# Fitting a minibinder to glucose-specific enzyme IIA

The target is the glucose-specific phosphotransferase enzyme IIA component from Actinomycetaceae, a member of a protein family that relays phosphate during bacterial sugar uptake. The site spans histidine-bearing strands, short helices and loops, mixing hydrophobic patches with charged side chains.

Target sequence: MSLQLLSPIPGTLRNLAELSDPVFAQEIMGPGFAIIPDEVDTLEILAPTAGTLSHQLPHACALTTPDGLNILIHAGIDTVQVKGEGFSALHQLGQQVAAGEPLITWDLRPARQAGYALDVVVIAMQPPQTLCELLTASGSRLDALVPCADVRRAPKSS

The 88-residue starting minibinder: RRYKVDFDPRKLIDPDVEVEEEVSVIVPGNEDRTAVFLAKRSFKSGELYVIIARLIKEDGEWKILEAFNLPLPPEDPEYLKERKKELQ

Predicted structure:
């Protein structure tokens, strides 16, 4: 069956292929989508689905759904290089998170001043036979928590 | 073959964990300075995990940019075999 992912922030939806980062754009870590934030200095990044917090970095985290799908939420591109500046995580590993709960607060100014892209990237990281379809056109403006992608696992086959 | 990364995975892998499969690939588009490393790991408890690491080459040396260690459900035992096909 399928899982709908919610937009983690208000902003503009993009296909991963449109991103400048070749790892994300080539879906090496899996299919997904990105949201370009509005022109703001701070954000709360919200859980696009319910799950258990299974991995945490300052700028990124992963939720594992009950069906075992790993959803990565990655704030910005190359933002690991600001070494956590501007980010605050709101949960601890192993905590259950509901869809729409805040995951990370983000002061965008350090990353913006360093020249990094500010896209919030959402990836389904169980990539063999994982499919992701956008529910609206790339370039559409979305409020936070609007369903924007449909993720499903294709059947295992030869 | 030219896509293999000369990277020592022991920098990411706990010595108490058995590695069942691994693959690395240079990702086109950054002068061969960006790569991804993937490894399927098992513990004696029977739990399976995947490490996904983004690597960057700086001053001739591959360094870990960031890495994720995520649970892999038992029903996906062929994960890396399929990923290897997709990355070729």
């Amino acid at each position: 069956m399928s899982l709908q992912l919610l937009s983690p922030i208000p902003g503009t939806l993009r296909n991963l292929a449109e991103l400048s980062d070749p790892v994300f754009a080539q879906e090496i870590m899996g299919p997904g989508f990105a949201i370009i934030p509005d022109e703001v200095d701070t954000l709360e990044i919200l859980a696009p689905t319910a799950g258990t917090l299974s991995h945490q970095l300052p700028h990124a985290c992963a939720l594992t759904t009950p069906d075992g799908l790993n959803i990565l939420i990655h704030a910005g591109i190359d933002t690991v290089q600001v070494k956590g500046e501007g980010f605050s995580a709101l949960h601890q590993l192993g905590q259950q998170v509901a869809a729409g709960e805040p995951l990370i607060t983000w002061d965008l100014r350090p990353a913006r001043q360093a020249g990094y892209a500010l896209d919030v990237v959402v990836i389904a990281m169980q990539p063999p036979q994982t499919l992701c379809e956008l529910l609206t056109a790339s370039g559409s403006r979305l409020d936070a928590l609007v369903p924007c992608a449909d993720v499903r696992r294709a059947p295992k086959s030869s | 073959r030219r896509y293999k990364v000369d990277f020592d995975p022991r920098k990411l892998i706990d010595p108490d964990v058995e590695v069942e499969e691994e693959v690395s690939v240079i990702v086109p588009g950054n002068e061969d300075r960006t790569a991804v490393f993937l490894a399927k790991r098992s513990f004696k408890s029977g739990e399976l995990y995947v490490i996904i690491a983004r690597l960057i080459k700086e001053d001739g040396e591959w360094k870990i940019l960031e890495a994720f260690n995520l649970p892999l459900p038992p029903e996906d035992p062929e994960y890396l075999k399929e990923r290897k096909k997709e990355l070729q």

Every structure and binding effect described here is a computational prediction, not a measurement. Each variant makes one or two swaps in the best design so far, called the reference, and is compared with it. Swaps are always in the binder, which meets the target with four strands, a loop and a helix.

## The first strand and the helix

The first variant is N30->S, at a first-strand position with no lasting hold on the target. Checked in silico, it looks like a wash, and the starting design remains the reference. Serine finds no partner either, so this probably just trades one free polar side chain for another.

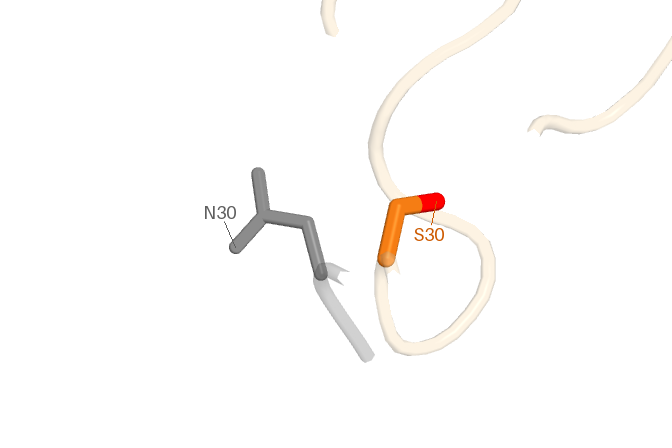
N30->S has no target residue near enough to draw; close-ups show the old side chain in gray, the new one in orange and target residues in blue. Dashes in these pictures mark polar contacts in a single prediction; only those that persist from model to model count as bonds in the text.

R83->K changes a helix arginine that hydrogen-bonds to the backbone of target I28 and rests against target P127 and P128. On a quick computational pass, it seems binding-neutral and is not kept. Lysine loses the proline contacts but preserves the hydrogen bond and positive charge, which may be why little changes.

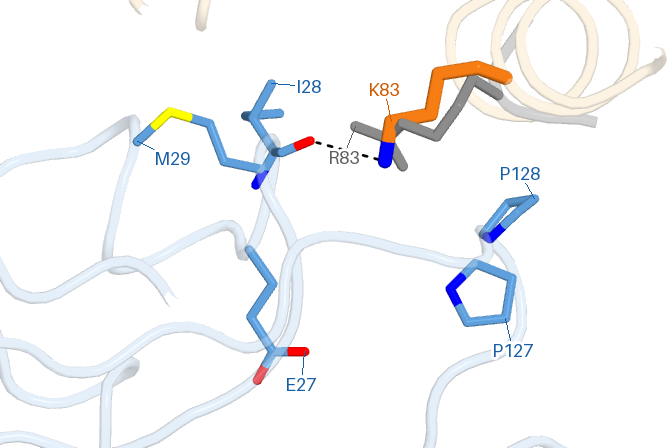
R83->K with target E27, I28, M29, P127 and P128.

## The strand faces and the helix

P71->N and E82->Y come together. Binder P71, on the fourth strand, lies against target S54 and T64 and makes a backbone hydrogen bond to target N70, while binder E82 touches target P128 and hydrogen-bonds to Q129. Following these swaps, the target is predicted to be bound worse than by the reference. Neither new residue holds a contact, and the binder moves, taking its V27 off the target. Either swap could be responsible.

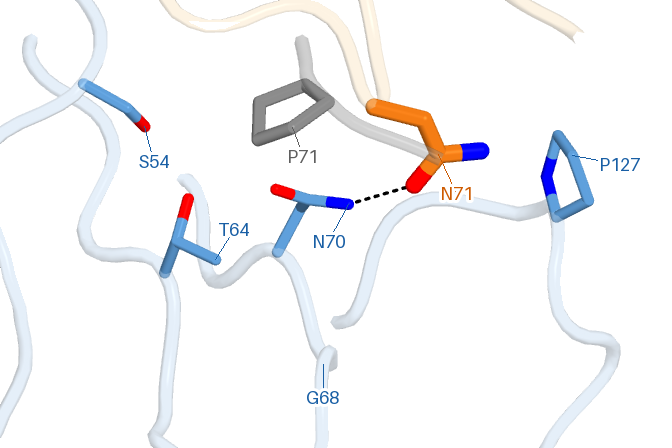
P71->N with target S54, T64, G68, N70 and P127.

V36->D replaces a second-strand valine nestled against target V23 and I28. Checked in silico, it looks like a major downgrade. The binder can no longer be placed reliably on the target. A likely reason is that aspartate would have to shed water beside hydrophobic side chains that offer its charge nothing in return.

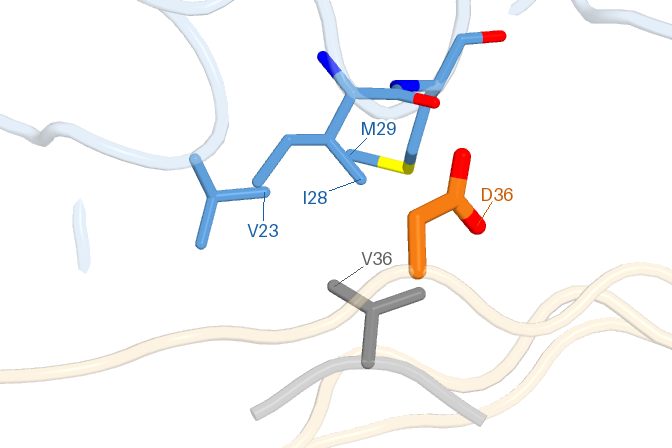
V36->D with target V23, I28 and M29.

R83->E reverses the charge of the arginine that reaches target I28, P127 and P128. A quick computational pass suggests it helps binding, and this variant becomes the reference. Glutamate has no persistent partner, but binder L38, V50 and L72 now meet target P127, while binder I52 and F68 give up some packing. Removing the long basic side chain may let the binder settle around that proline, or negative charge may suit the region near target R153.

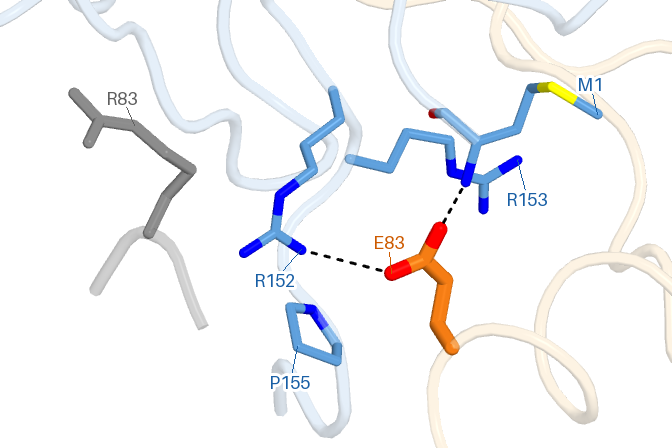
R83->E, with the old binder laid onto the new pose, beside target M1, R152, R153 and P155.

## The fourth strand and the target's histidines

E66->N alters a glutamate that hydrogen-bonds to target H59 and H74 and leans on the latter's ring. With this swap, the target is expected to be bound far worse than by the reference, and no dependable arrangement of the complex emerges. Asparagine is one carbon shorter, so it plausibly cannot reach both histidines.

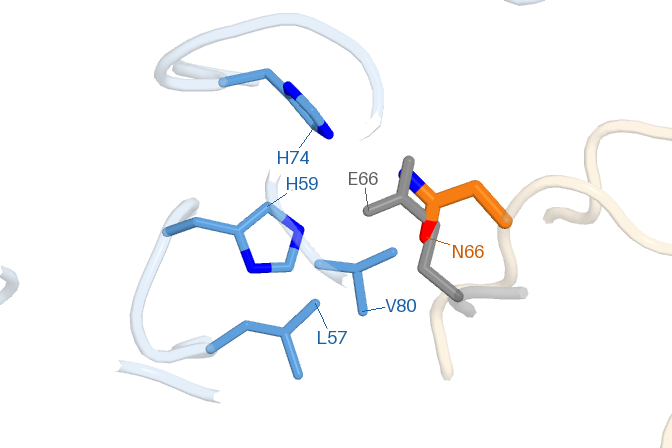
E66->N with target L57, H59, H74 and V80.

The next variant pairs E66->Y, at the same histidine-binding position, with E83->F, where the glutamate has no regular partner. In silico, the pair looks like a large downgrade. Tyrosine touches target L57 but loses the histidine bonds, phenylalanine meets target I28, and the binder repositions, shedding first-strand contacts. The missing hydrogen bonds are a reasonable suspect, though the two swaps cannot be separated.

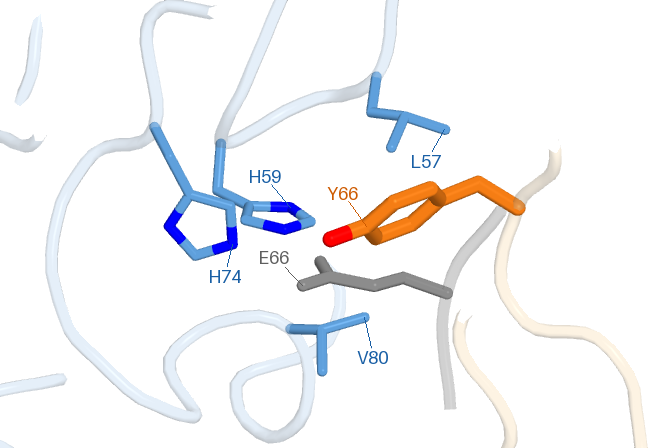
E66->Y with target L57, H59, H74 and V80.

E66->K puts a positive charge where glutamate bridges target H59 and H74. On a quick modelling pass, it seems to hurt binding badly, leaving the binder without a convincing placement. Lysine has length, but its charged amine cannot accept hydrogen bonds, which is probably what these histidines ask of it.

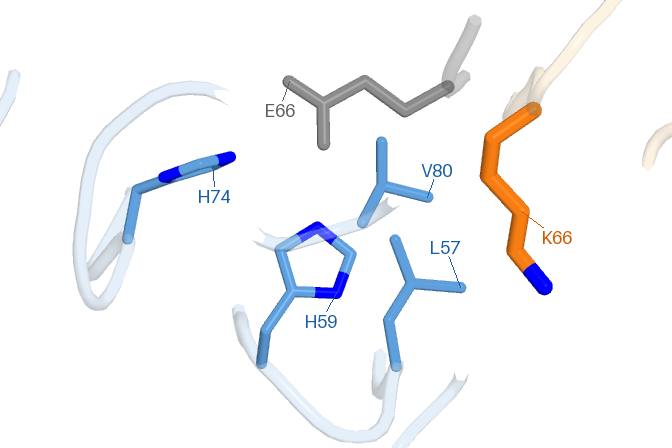
E66->K with target L57, H59, H74 and V80.

Farther along the strand, P71->R replaces the proline that fits against target S54 and T64 and bonds through its backbone to target N70. After this swap, predicted binding is far weaker than the reference's, with no trustworthy model of the complex. Arginine may be too bulky here, and it gives up the ring that restrains the backbone.

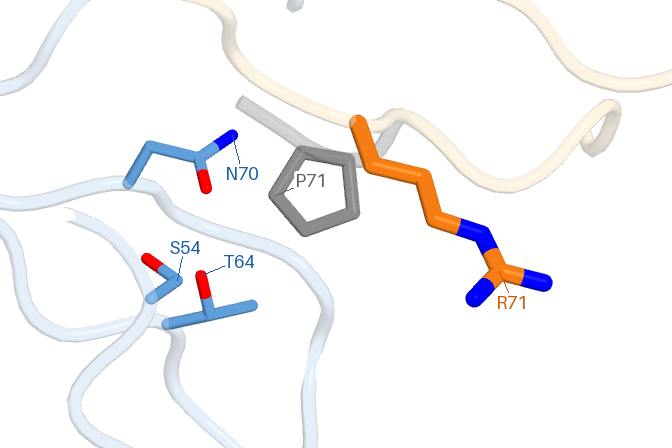
P71->R with target S54, T64 and N70.

## The helix's acidic pair

E83->D shortens a helix glutamate that makes no consistent contact. Checked in silico, it looks like a wash, so E83 stays. Aspartate is just as unattached. With the two acids ranking alike, and arginine and lysine ranking alike earlier, charge may matter more than exact shape at this position.

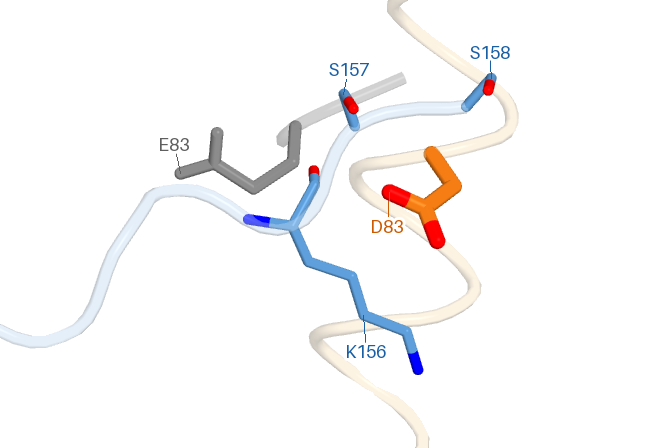
E83->D, with the old binder laid onto the new pose, beside target K156, S157 and S158.

E82->M changes the neighboring glutamate, which in the current reference no longer holds on to the target. A quick computational pass points to a large loss of binding, and the binder's position becomes uncertain. The contacts do not explain this result.

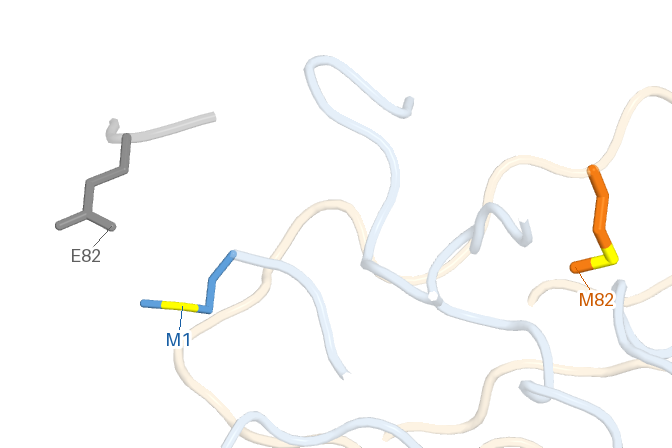
E82->M, with the variant laid onto the earlier design's pose, beside target M1.

## Where the first two strands meet

T34->A trims a second-strand threonine that only grazes target V23. Following this swap, the target is predicted to be bound better, and the variant becomes the reference. Alanine also just brushes V23, but the binder resettles. Its G29 takes over from its P28 in making a backbone hydrogen bond to target Q26, its N30 meets target P22, and its R33 forms a salt bridge with target D21. Binder V27 leaves target P22 and V23. The smaller side chain seems to act indirectly, by allowing its neighbors a different fit.

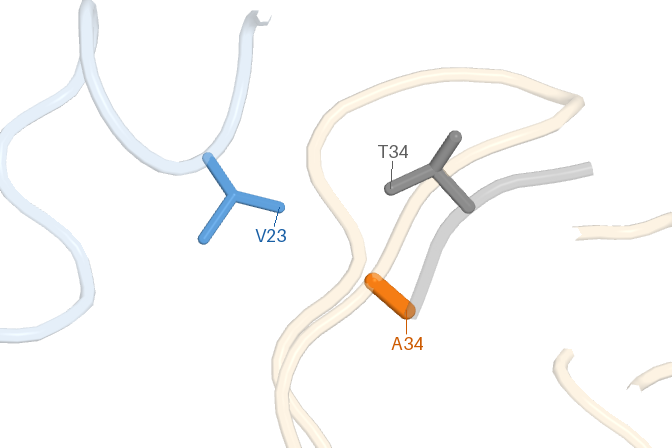
T34->A with target V23.

N30->S returns in this new setting, where the asparagine rests on target P22. The in silico check shows no clear difference in binding, and the reference stands. Serine keeps the proline contact, suggesting that either small polar residue can serve. Elsewhere, binder F68 gains target A60 while binder Y79 loses target P127.

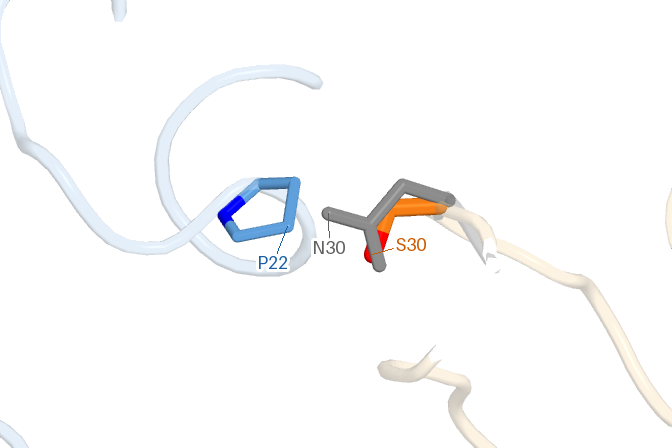
N30->S with target P22.

A35->N enlarges an alanine in glancing contact with target V23, I28 and M29. On a quick modelling pass, it seems to hurt binding severely. Asparagine presses against target I28, and the backbone bond to target Q26 reverts from binder G29 to P28. A larger, polar group probably fits poorly beside this hydrophobic patch and displaces the nearby strand.

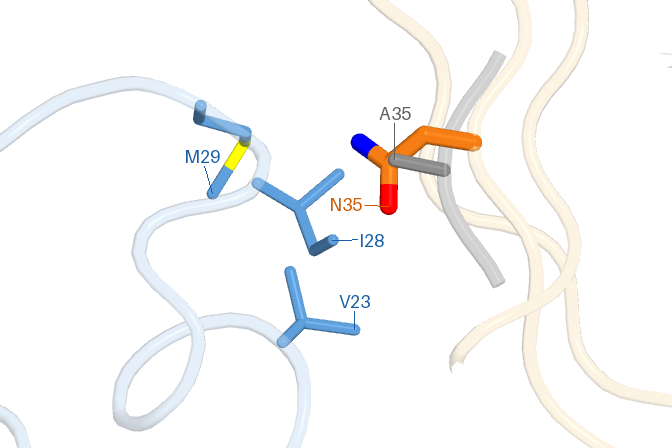
A35->N with target V23, I28 and M29.

R33->Y replaces an arginine that forms salt bridges with target D21 and D78 and lies against P22. With tyrosine there, the target is expected to be bound worse than by the reference. The ring still touches P22, but the salt bridges go, along with the bond from binder G29 and the contacts of binder L65 with target V80 and Q81. New packing by binder V25 and V27 apparently cannot make up for the lost charge pairing.

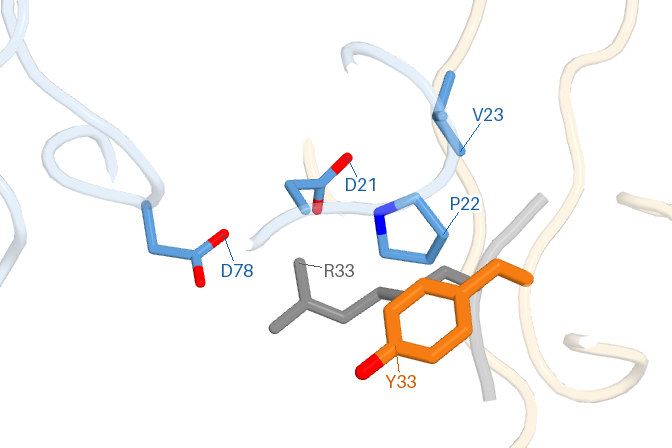
R33->Y with target D21, P22, V23 and D78.

## The rim and the middle of the interface

N30->S now comes with P77->L. The asparagine touches target P22, while the proline, in the binder's helix, has no stable contact. Checked in silico, the pair looks like an upgrade, and both swaps enter the reference. Serine stays on P22 and leucine finds no partner, but binder D76 gains a salt bridge to target R153 and binder F68 reaches target A60, as binder V50 leaves target P127. Because N30->S alone is neutral on the same background, P77->L likely makes the difference, alone or with serine, perhaps by freeing the backbone beside binder D76.

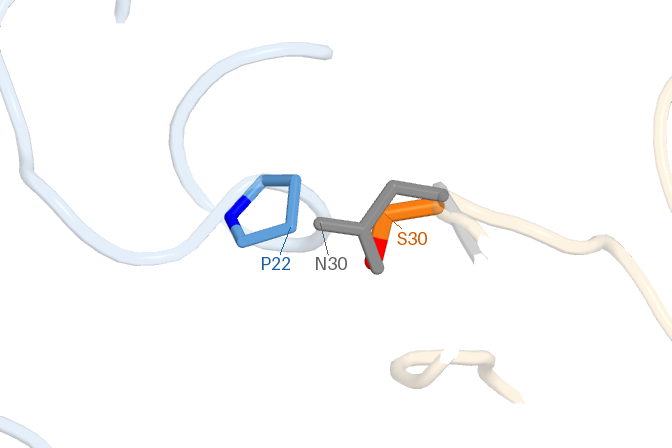
N30->S beside target P22.

P28->S changes a first-strand proline that skims target Q26 and I28. A quick computational pass finds it binding-neutral, so the proline stays. Serine's contact is equally faint, suggesting that the interface depends little on this ring.

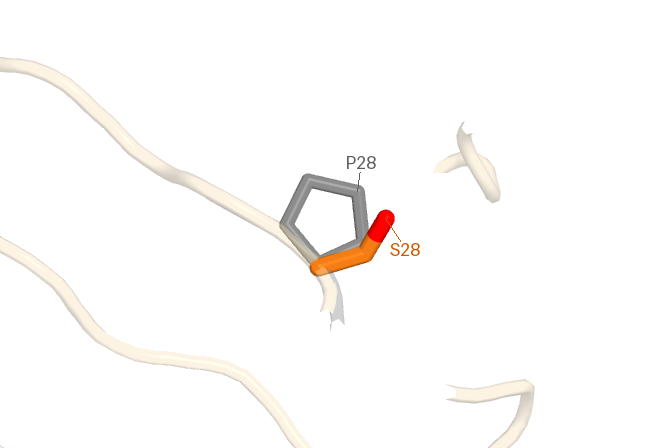
P28->S, with no target residue close enough to draw.

R54->A and E66->Q arrive together. Binder R54, on the third strand, forms salt bridges with target D21 and D78 and lies against V23, F24 and M29, while binder E66 bonds to target H59 and H74. Following both swaps, the target is predicted to be bound about as well as by the reference, and neither is kept. Alanine retains only a light touch on target M29, whereas glutamine preserves both histidine bonds and meets target V80. Reach and hydrogen bonding may matter more than charge at position 66, and binder R33 may cover for the missing arginine, although opposing effects could also cancel.

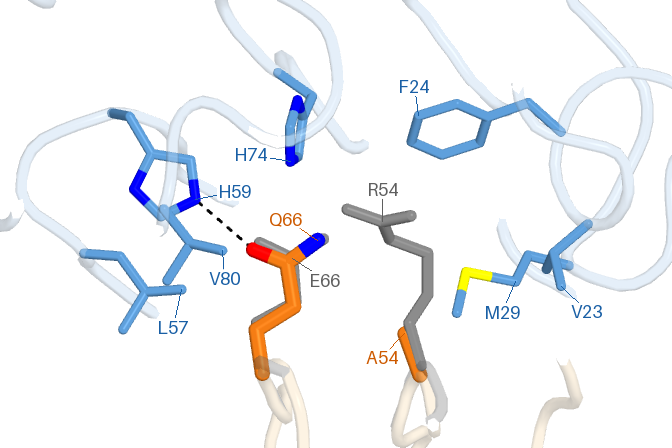
E66->Q and R54->A with target V23, F24, M29, L57, H59, H74 and V80.

## What this target wants from a binder

The best design carries N30->S, T34->A, P77->L and R83->E. It is predicted to bind far better than the start, with a confidently modelled interface.

Its sequence: RRYKVDFDPRKLIDPDVEVEEEVSVIVPGSEDRAAVFLAKRSFKSGELYVIIARLIKEDGEWKILEAFNLPLPPEDLEYLKEEKKELQ

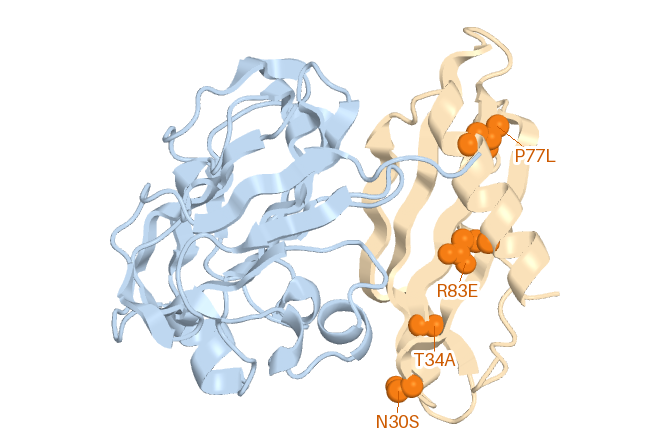
The whole final complex, with the target in pale blue, the binder in pale orange and side chains that differ from the start as orange spheres.

The predictions favor an interface built along the binder's fourth strand. Binder A67 and N69 make backbone hydrogen bonds to target H55, while the aromatic binder F68 sits among target M29, H55, L57, A60 and L72, supported by the binder's hydrophobic I52, L65 and L70. Binder position 66 wants a hydrogen-bond acceptor of glutamate's length for target H59 and H74, and position 71 does best with proline.

Facing target V23 and I28, the models prefer compact, nonpolar binder residues: alanine at 34 and 35, and valine at 36. Arginine at binder position 33 complements target D21 and D78. Binder R54 shares those partners but appears dispensable, at least alongside E66->Q. In the helix, which covers target P127 and pairs its own D76 with target R153, the predictions favor an acid at 83, glutamate at 82 and leucine at 77, the last tested only with binder S30.

They argue against aspartate at 36, asparagine at 35, tyrosine at 33, a shorter or positive side chain at 66, and arginine at 71. Positions with little direct contact deserve care too, since swaps at binder 34 and 82 move predicted binding in opposite directions.